A nanobody against a MazF family regulator from Thermococcus

An arginine sits at the centre of the binding site on this target, a MazF family transcriptional regulator from Thermococcus. It shares a loop with a phenylalanine, a methionine and a proline, beside strands that carry further nonpolar side chains. The binder is a nanobody of 116 residues. All structures and binding effects described here are computed, and only experiments could confirm them.

Target sequence: MSRRCEAPRGLRQWEVVLLEFPFSDSPKKKLRPVLVLSNSDFNRISNSVVVCQITSNLSSGFKEYNVFIEPGDVCLYGDAFMRPSLVKPYMVFSVSKREVRFKVGVLSEEKADEVKEKLKKLFD

Starting binder sequence: QLQLVESGGGLVQAGGSLRLSCTASGSTDDMGWFRQGPGKEREFVAYIDRSGSKTYYADSVKGRFTISRDNAKNTLYLQMNSLKSEDTAVYYCAAYQPEPIFPDVWGKGTRVTVSS

This is the structural model for those sequences.
């Protein structure tokens, strides 16, 4: 089930990455998974990228708008195993590229299409 | 801090069976088994969610290995049947913390050697 692929240069649409979020009350850094939604042309010219949340809490959010990703739906750049997770396309935000600490992998074409469909549904 | 201790490794003939155990020092979220063969990178073997209801296996072990857990004992198991020489490796128990999507607590490993 584990697949490896090579990380491309720069940030590409549909990559799973880890962001470093600052804490007001904690000395520990937390890394949060997000999915890159903005296309590669935008990512190349902007200091920011548009992303959405990924959570390991499978009961989170709104079932009809979530995208469930299983092991194997992400082509990993490393050898780790990403646990089953939810992409929450409606939890969209912009972040500086400087906050990206680590690239994890890229969604399969099929799952990326599913995210696109959920985004279209959200804005109908 | 959460600690994981593997046991049950050893020398076994091809076609044989072994059962690995991993005892956690406290309650855990999702867990998995990984292995590293001689001269190879560490690879995924099996995963089980916190409740024990969902499992995933690497293709190379599917049908031969079974992951299970006993949450009352804070123990993870790997039943390995129909062992092959390719299964020779150090086997690592790993645990996820509630939020990360990758494991971040690892045991020291237990060695399994499958002789032909």
């Amino acid at each position: 089930m584990s697949r490896r692929c090579e990380a491309p240069r720069g940030l590409r649409q549909w990559e799973v990455v880890l962001l470093e979020f600052p804490f007001s009350d904690s000395p520990k850094k937390k890394l949060r998974p997000v999915l890159v939604l903005s296309n590669s042309d935008f990512n190349r010219i902007s200091n920011s990228v548009v992303v959405c949340q990924i959570t390991s809490n499978l009961s989170s959010g709104f079932k009809e708008y979530n995208v469930f990703i299983e092991p194997g739906d992400v082509c990993l750049y490393g050898d780790a195993f990403m646990r089953p997770s939810l992409v929450k396309p409606y939890m969209v935000f912009s972040v500086s590229k400087r906050e990206v600490r680590f690239k994890v992998g890229v969604l399969s074409e099929e799952k990326a299409d599913e995210v696109k469909e959920k985004l279209k549904k959200l804005f109908d | 801090q959460l600690q994981l201790v593997e046991s049950g490794g050893g020398l076994v003939q091809a076609g044989g069976s072994l059962r690995l155990s991993c005892t956690a020092s406290g309650s855990t979220d999702d867990m998995g088994w990984f292995r590293q063969g001689p001269g190879k990178e560490r690879e995924f073997v099996a995963y089980i969610d916190r409740s024990g209801s969902k499992t995933y296996y690497a293709d190379s072990v599917k049908g031969r290995f079974t992951i299970s857990r006993d949450n009352a004992k804070n123990t993870l198991y790997l039943q390995m049947n129909s062992l092959k020489s390719e299964d020779t490796a150090v086997y690592y128990c790993a645990a996820y913390q509630p939020e990360p999507i990758f494991p971040d607590v690892w045991g020291k490993g237990t060695r399994v050697t499958v002789s032909s």

Numbering runs sequentially along each chain and follows no antibody scheme. In the starting model, that arginine, target Arg83, forms salt bridges with binder Asp29 and Asp30, while target Phe81 lies among several of the binder's aromatic rings. Each candidate is made from the running best, initially the starting design, and compared with it.

1. Asp29Glu/Phe102Trp lengthens an acid paired with target Arg83 and enlarges a ring resting on target Leu76, Ala80, Phe81, Met82 and Val104. In this variant, interaction with the target is predicted to be disfavoured. No reliable binding geometry emerges. Tryptophan may be too bulky for the patch, but its effect cannot be separated from that of the glutamate.

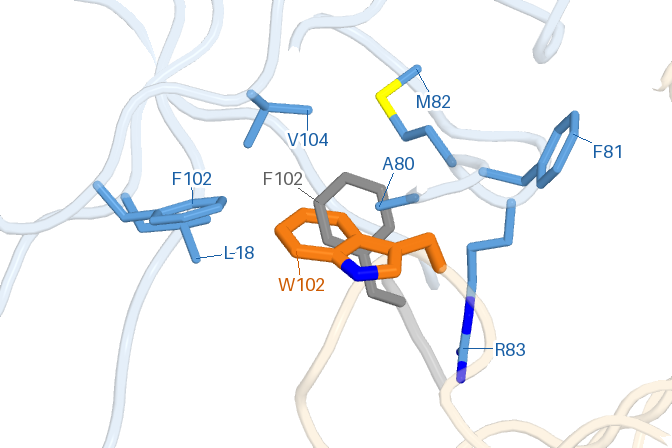
Binder edit Phe102Trp is shown with the old side chain in gray, the new one in orange, and target Leu18, Ala80, Phe81, Met82 and Val104 among the residues in blue. Throughout, dashed lines are the polar contacts of just the one model drawn; the text follows the consensus of the predictions, so the two can differ.

2. Tyr47Leu replaces a ring that lies against target Phe81, Arg83 and Pro84. Introduced into the binder, it gives a predicted affinity that is compromised. The model cannot place this candidate with confidence. A branched side chain probably covers these loop residues less well than a broad ring does.

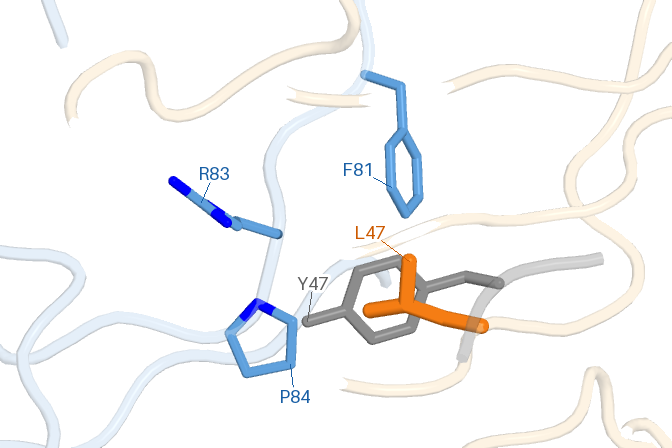
Binder edit Tyr47Leu is shown with target Phe81, Arg83 and Pro84.

3. Tyr47Arg exchanges the same ring for a long, positively charged side chain. The sequence containing it is expected to bind far more loosely. Its contacts are uncertain, but it plausibly loses ring packing while bringing a like charge near target Arg83.

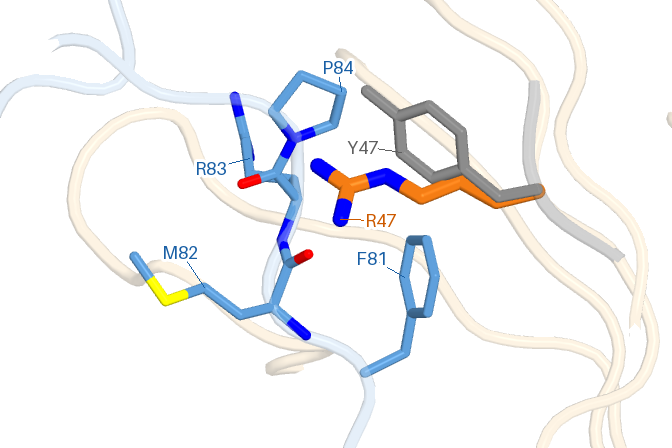
Binder edit Tyr47Arg is laid onto the earlier design's pose, beside target Phe81, Met82, Arg83 and Pro84.

4. Pro100Ser alters a residue whose backbone hydrogen-bonds to target Arg83. The variant's modelled binding outperforms the running best, and the edit is carried forward. Serine makes the same backbone bond, so the contacts do not explain the gain. Removing the proline ring may let the binder's loop settle with less strain.

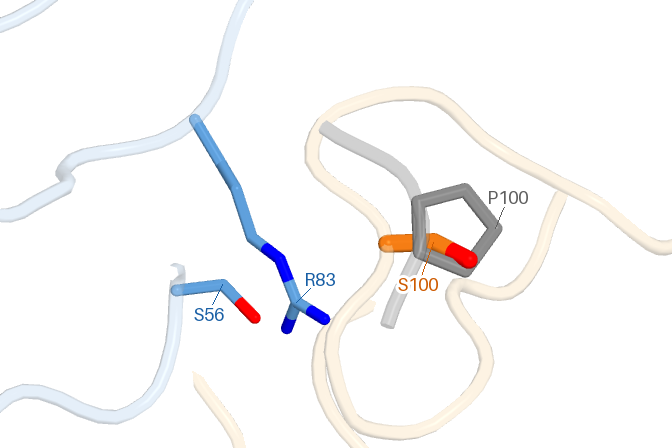
Binder edit Pro100Ser is shown with target Ser56 and Arg83.

5. Tyr96Leu/Pro103Ala replaces a ring lying along target Arg83 and a proline that only grazes target Phe81. In this binder, the pair is predicted to impair binding severely. No dependable pose results. Lost packing against the arginine or a change in loop shape could be responsible.

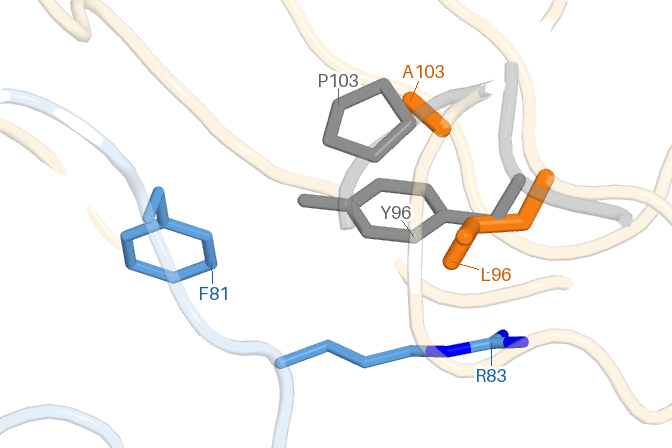
Binder edits Tyr96Leu/Pro103Ala are laid onto the earlier design's pose, beside target Phe81 and Arg83.

6. Ile101Tyr changes a residue that nestles against target Pro33 and Met82 and bonds backbone to backbone with target Arg83. With this edit, the computed interaction is strongly disfavoured. The binder's placement becomes uncertain, perhaps because the space that holds isoleucine cannot admit a long, rigid ring.

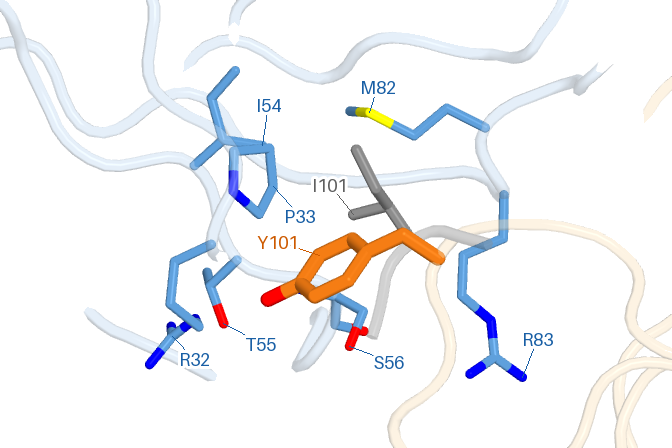
Binder edit Ile101Tyr is shown with target Arg32, Pro33, Ile54, Thr55, Ser56, Met82 and Arg83.

7. Tyr96Lys/Pro98Ser replaces the ring on target Arg83 and a proline in marginal contact with target Ser56 and Arg83. Together the edits give a greatly reduced predicted affinity. The new contacts cannot be assigned reliably. Repulsion between lysine and the arginine is a reasonable suspect, although loss of the proline may contribute.

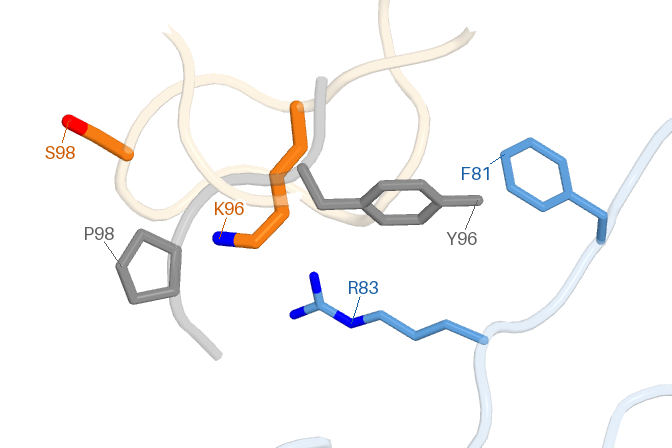
Binder edits Tyr96Lys/Pro98Ser are shown with target Phe81 and Arg83.

8. Glu99Ser shortens and neutralises a residue whose backbone hydrogen-bonds to target Ser56. The resulting sequence is predicted to bind more loosely. Serine loses that bond and merely brushes target Ser56 and Arg83. Glutamate may help position the loop, and its charge may suit target Arg32, with which it pairs in the starting model.

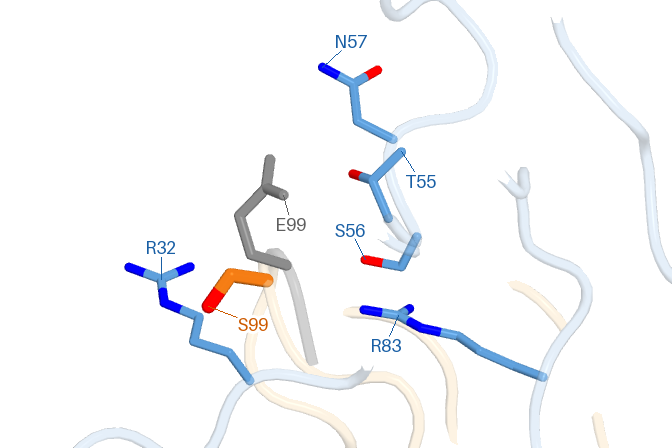
Binder edit Glu99Ser is shown with target Arg32, Thr55, Ser56, Asn57 and Arg83.

9. Tyr47Phe/Tyr96Thr removes the hydroxyl from the ring on target Phe81, Arg83 and Pro84, and swaps the other ring on Arg83 for a small polar residue. The variant's computed binding falls far below the running best. No trustworthy pose is found. Threonine is the more drastic change and seems the likelier cause, but neither edit is tested alone.

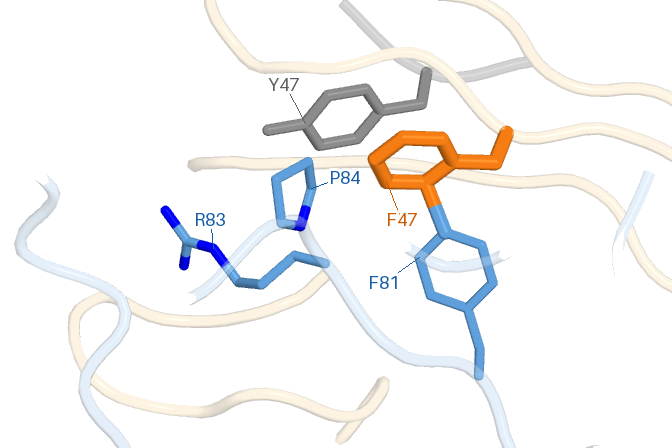
Binder edit Tyr47Phe is shown with target Phe81, Arg83 and Pro84.

10. Asp30Ser/Tyr96Phe changes two residues that lie against target Arg83, the aspartate also forming a salt bridge with it. When introduced, the pair improves predicted binding, and both edits join Ser100 in the running best. Binder Ser30 hydrogen-bonds to the arginine, while Phe96 contacts both it and target Phe81. Better ring packing or a lower cost of stripping water from polar groups could explain the gain, which belongs to the two edits jointly.

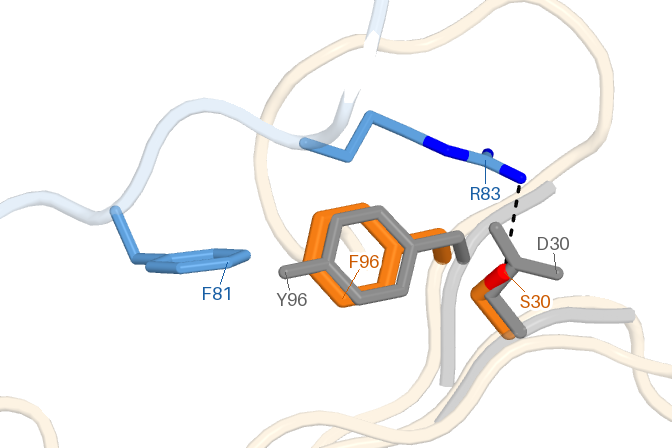
Binder edits Asp30Ser/Tyr96Phe are shown with target Phe81 and Arg83.

11. Tyr47Asp/Phe96Trp alters two rings that touch target Phe81 and Arg83, the first also reaching Pro84. Under this variant, interaction is expected to be heavily disfavoured. The model settles on no clear arrangement. Any attraction between aspartate and the arginine apparently fails to offset the loss of one ring, the enlargement of the other, or both.

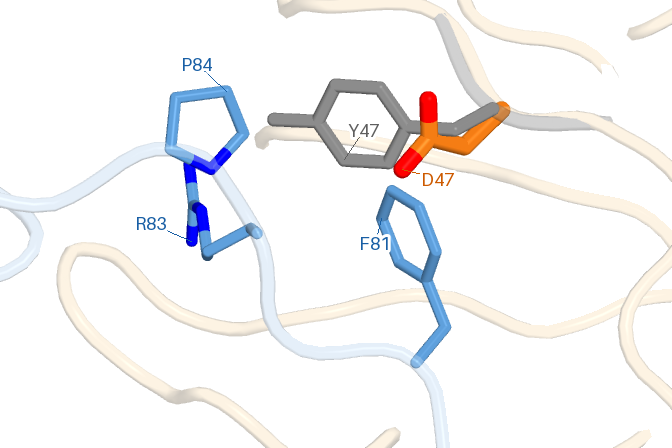
Binder edit Tyr47Asp is laid onto the earlier design's pose, beside target Phe81, Arg83 and Pro84.

12. Ile101Glu puts an acid in place of the nonpolar side chain on target Pro33 and Met82. The edit gives a lower modelled affinity. Glutamate keeps those contacts and the backbone bond to target Arg83, and adds a salt bridge to Arg32, contact with Thr55 and hydrogen bonds to Ser56. Elsewhere, binder Tyr56 gains contact with target Glu70, and binder Phe102 trades target Ala80 for Pro33. Partly burying a charge probably costs more than the added bonds repay.

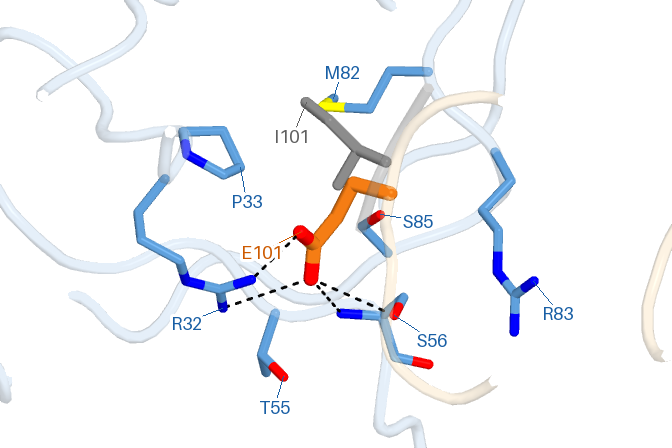
Binder edit Ile101Glu is shown with target Arg32, Pro33, Thr55, Ser56, Met82 and Arg83.

13. Pro98Asp replaces a proline that now only skims target Ser56. The sequence containing it is computed to bind less tightly. Aspartate forms a salt bridge with target Lys30, and binder Tyr56 gains contact with target Glu70. The proline may be worth more as a brace for the loop than the new ion pair is as a contact.

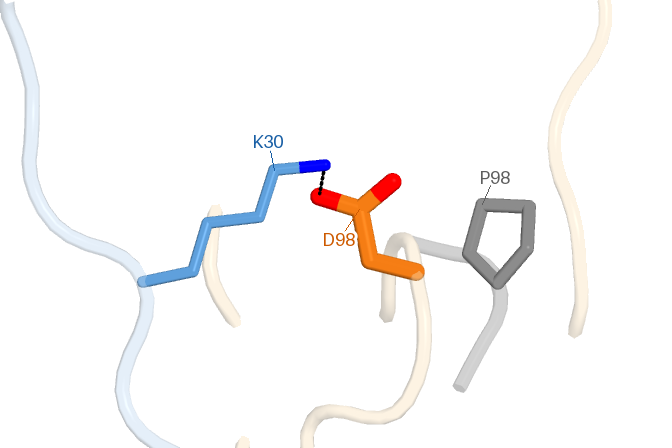
Binder edit Pro98Asp is shown with target Lys30.

14. Ser100Gly/Ile101Ala trims two residues whose backbones bond to target Arg83, the isoleucine also touching target Pro33 and Met82. In predicted binding, the variant underperforms the running best by a wide margin. Both new residues make only glancing contact, and both backbone bonds disappear. Reduced packing and a more flexible loop may each play a part.

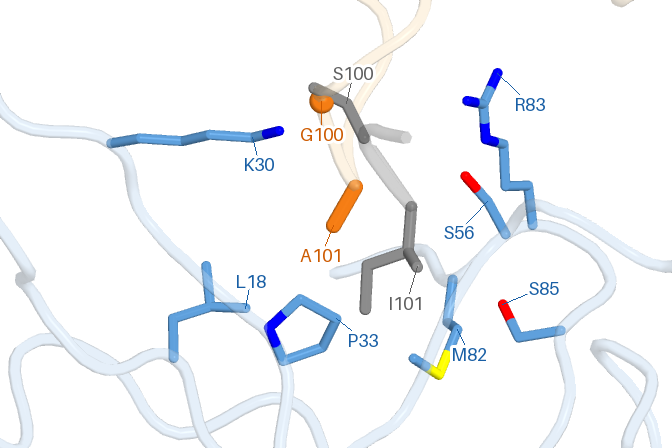
Binder edits Ser100Gly/Ile101Ala are shown with target residues including Leu18, Pro33, Ser56, Met82 and Arg83.

15. Ile101Val removes one carbon from the side chain on target Pro33 and Met82. The edit has essentially no effect on predicted binding, and the running best keeps isoleucine. Valine preserves that packing and the backbone bond to target Arg83, which suggests that a slightly smaller branched side chain suffices.

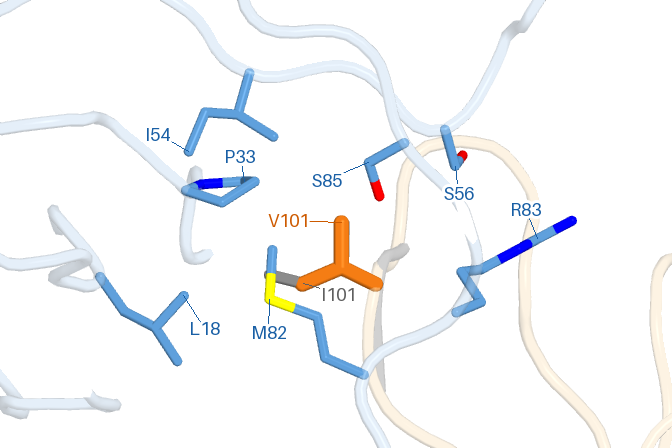
Binder edit Ile101Val is shown with target residues including Leu18, Pro33, Ile54, Met82 and Arg83.

16. Phe102Leu replaces the binder ring now seated on target Leu18, Ala80, Phe81, Met82 and Val104. Under this variant, interaction is predicted to be favoured, and it becomes the running best. Leucine keeps target Ala80, Met82 and Val104, gives up Leu18 and Phe81, and reaches the target's own Phe102. A smaller, more adaptable side chain may fit this patch better, a reading consistent with the tryptophan of candidate 1.

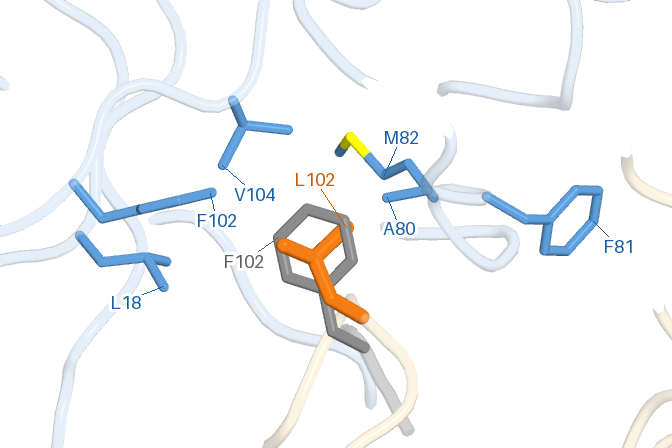
Binder edit Phe102Leu is shown with target Leu18, Ala80, Phe81, Met82, Phe102 and Val104.

The best design overall is candidate 16, which carries Asp30Ser/Tyr96Phe/Pro100Ser/Phe102Leu. Its interface is modelled with confidence, and its predicted binding is far better than that of the start.

Final binder sequence: QLQLVESGGGLVQAGGSLRLSCTASGSTDSMGWFRQGPGKEREFVAYIDRSGSKTYYADSVKGRFTISRDNAKNTLYLQMNSLKSEDTAVYYCAAFQPESILPDVWGKGTRVTVSS

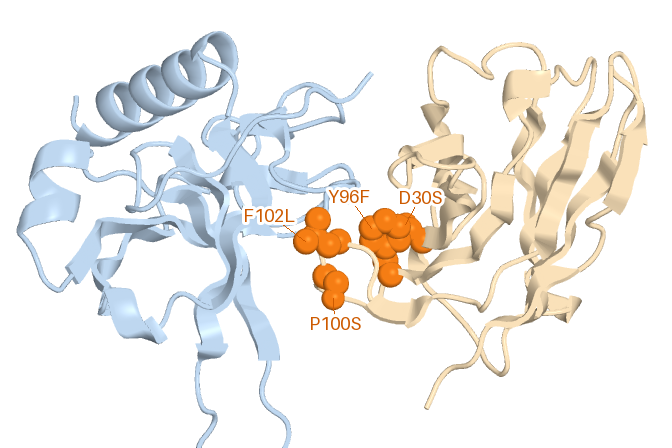
The whole final complex is shown with the target in pale blue, the binder in pale orange, and the side chains that differ from the start as orange spheres.

The predictions favour a binder that surrounds target Phe81 and Arg83 with aromatic rings. Binder Tyr47 and Phe96 touch both, Phe34 and Phe44 add to the packing on Phe81, and Tyr56 covers target Pro71 and Pro84. The arginine also takes polar partners: a salt bridge from binder Asp29, a hydrogen bond from Ser30, and backbone bonds from Ser100 and Ile101. Binder Glu41 and Arg42 pair with target Arg4 and Asp79, although no candidate tests them.

Around target Met82, the predictions favour medium-sized aliphatic side chains, with isoleucine or valine at binder position 101 and leucine at 102. The binder loop leading to them does best with Pro98, Glu99 and Ser100. The models argue against leucine or arginine at 47, tyrosine or glutamate at 101, and giving up Pro98 for a salt bridge. On the weaker evidence of paired edits, they also discourage losing the ring at 96, placing tryptophan at 96 or 102, and shrinking 100 and 101 together.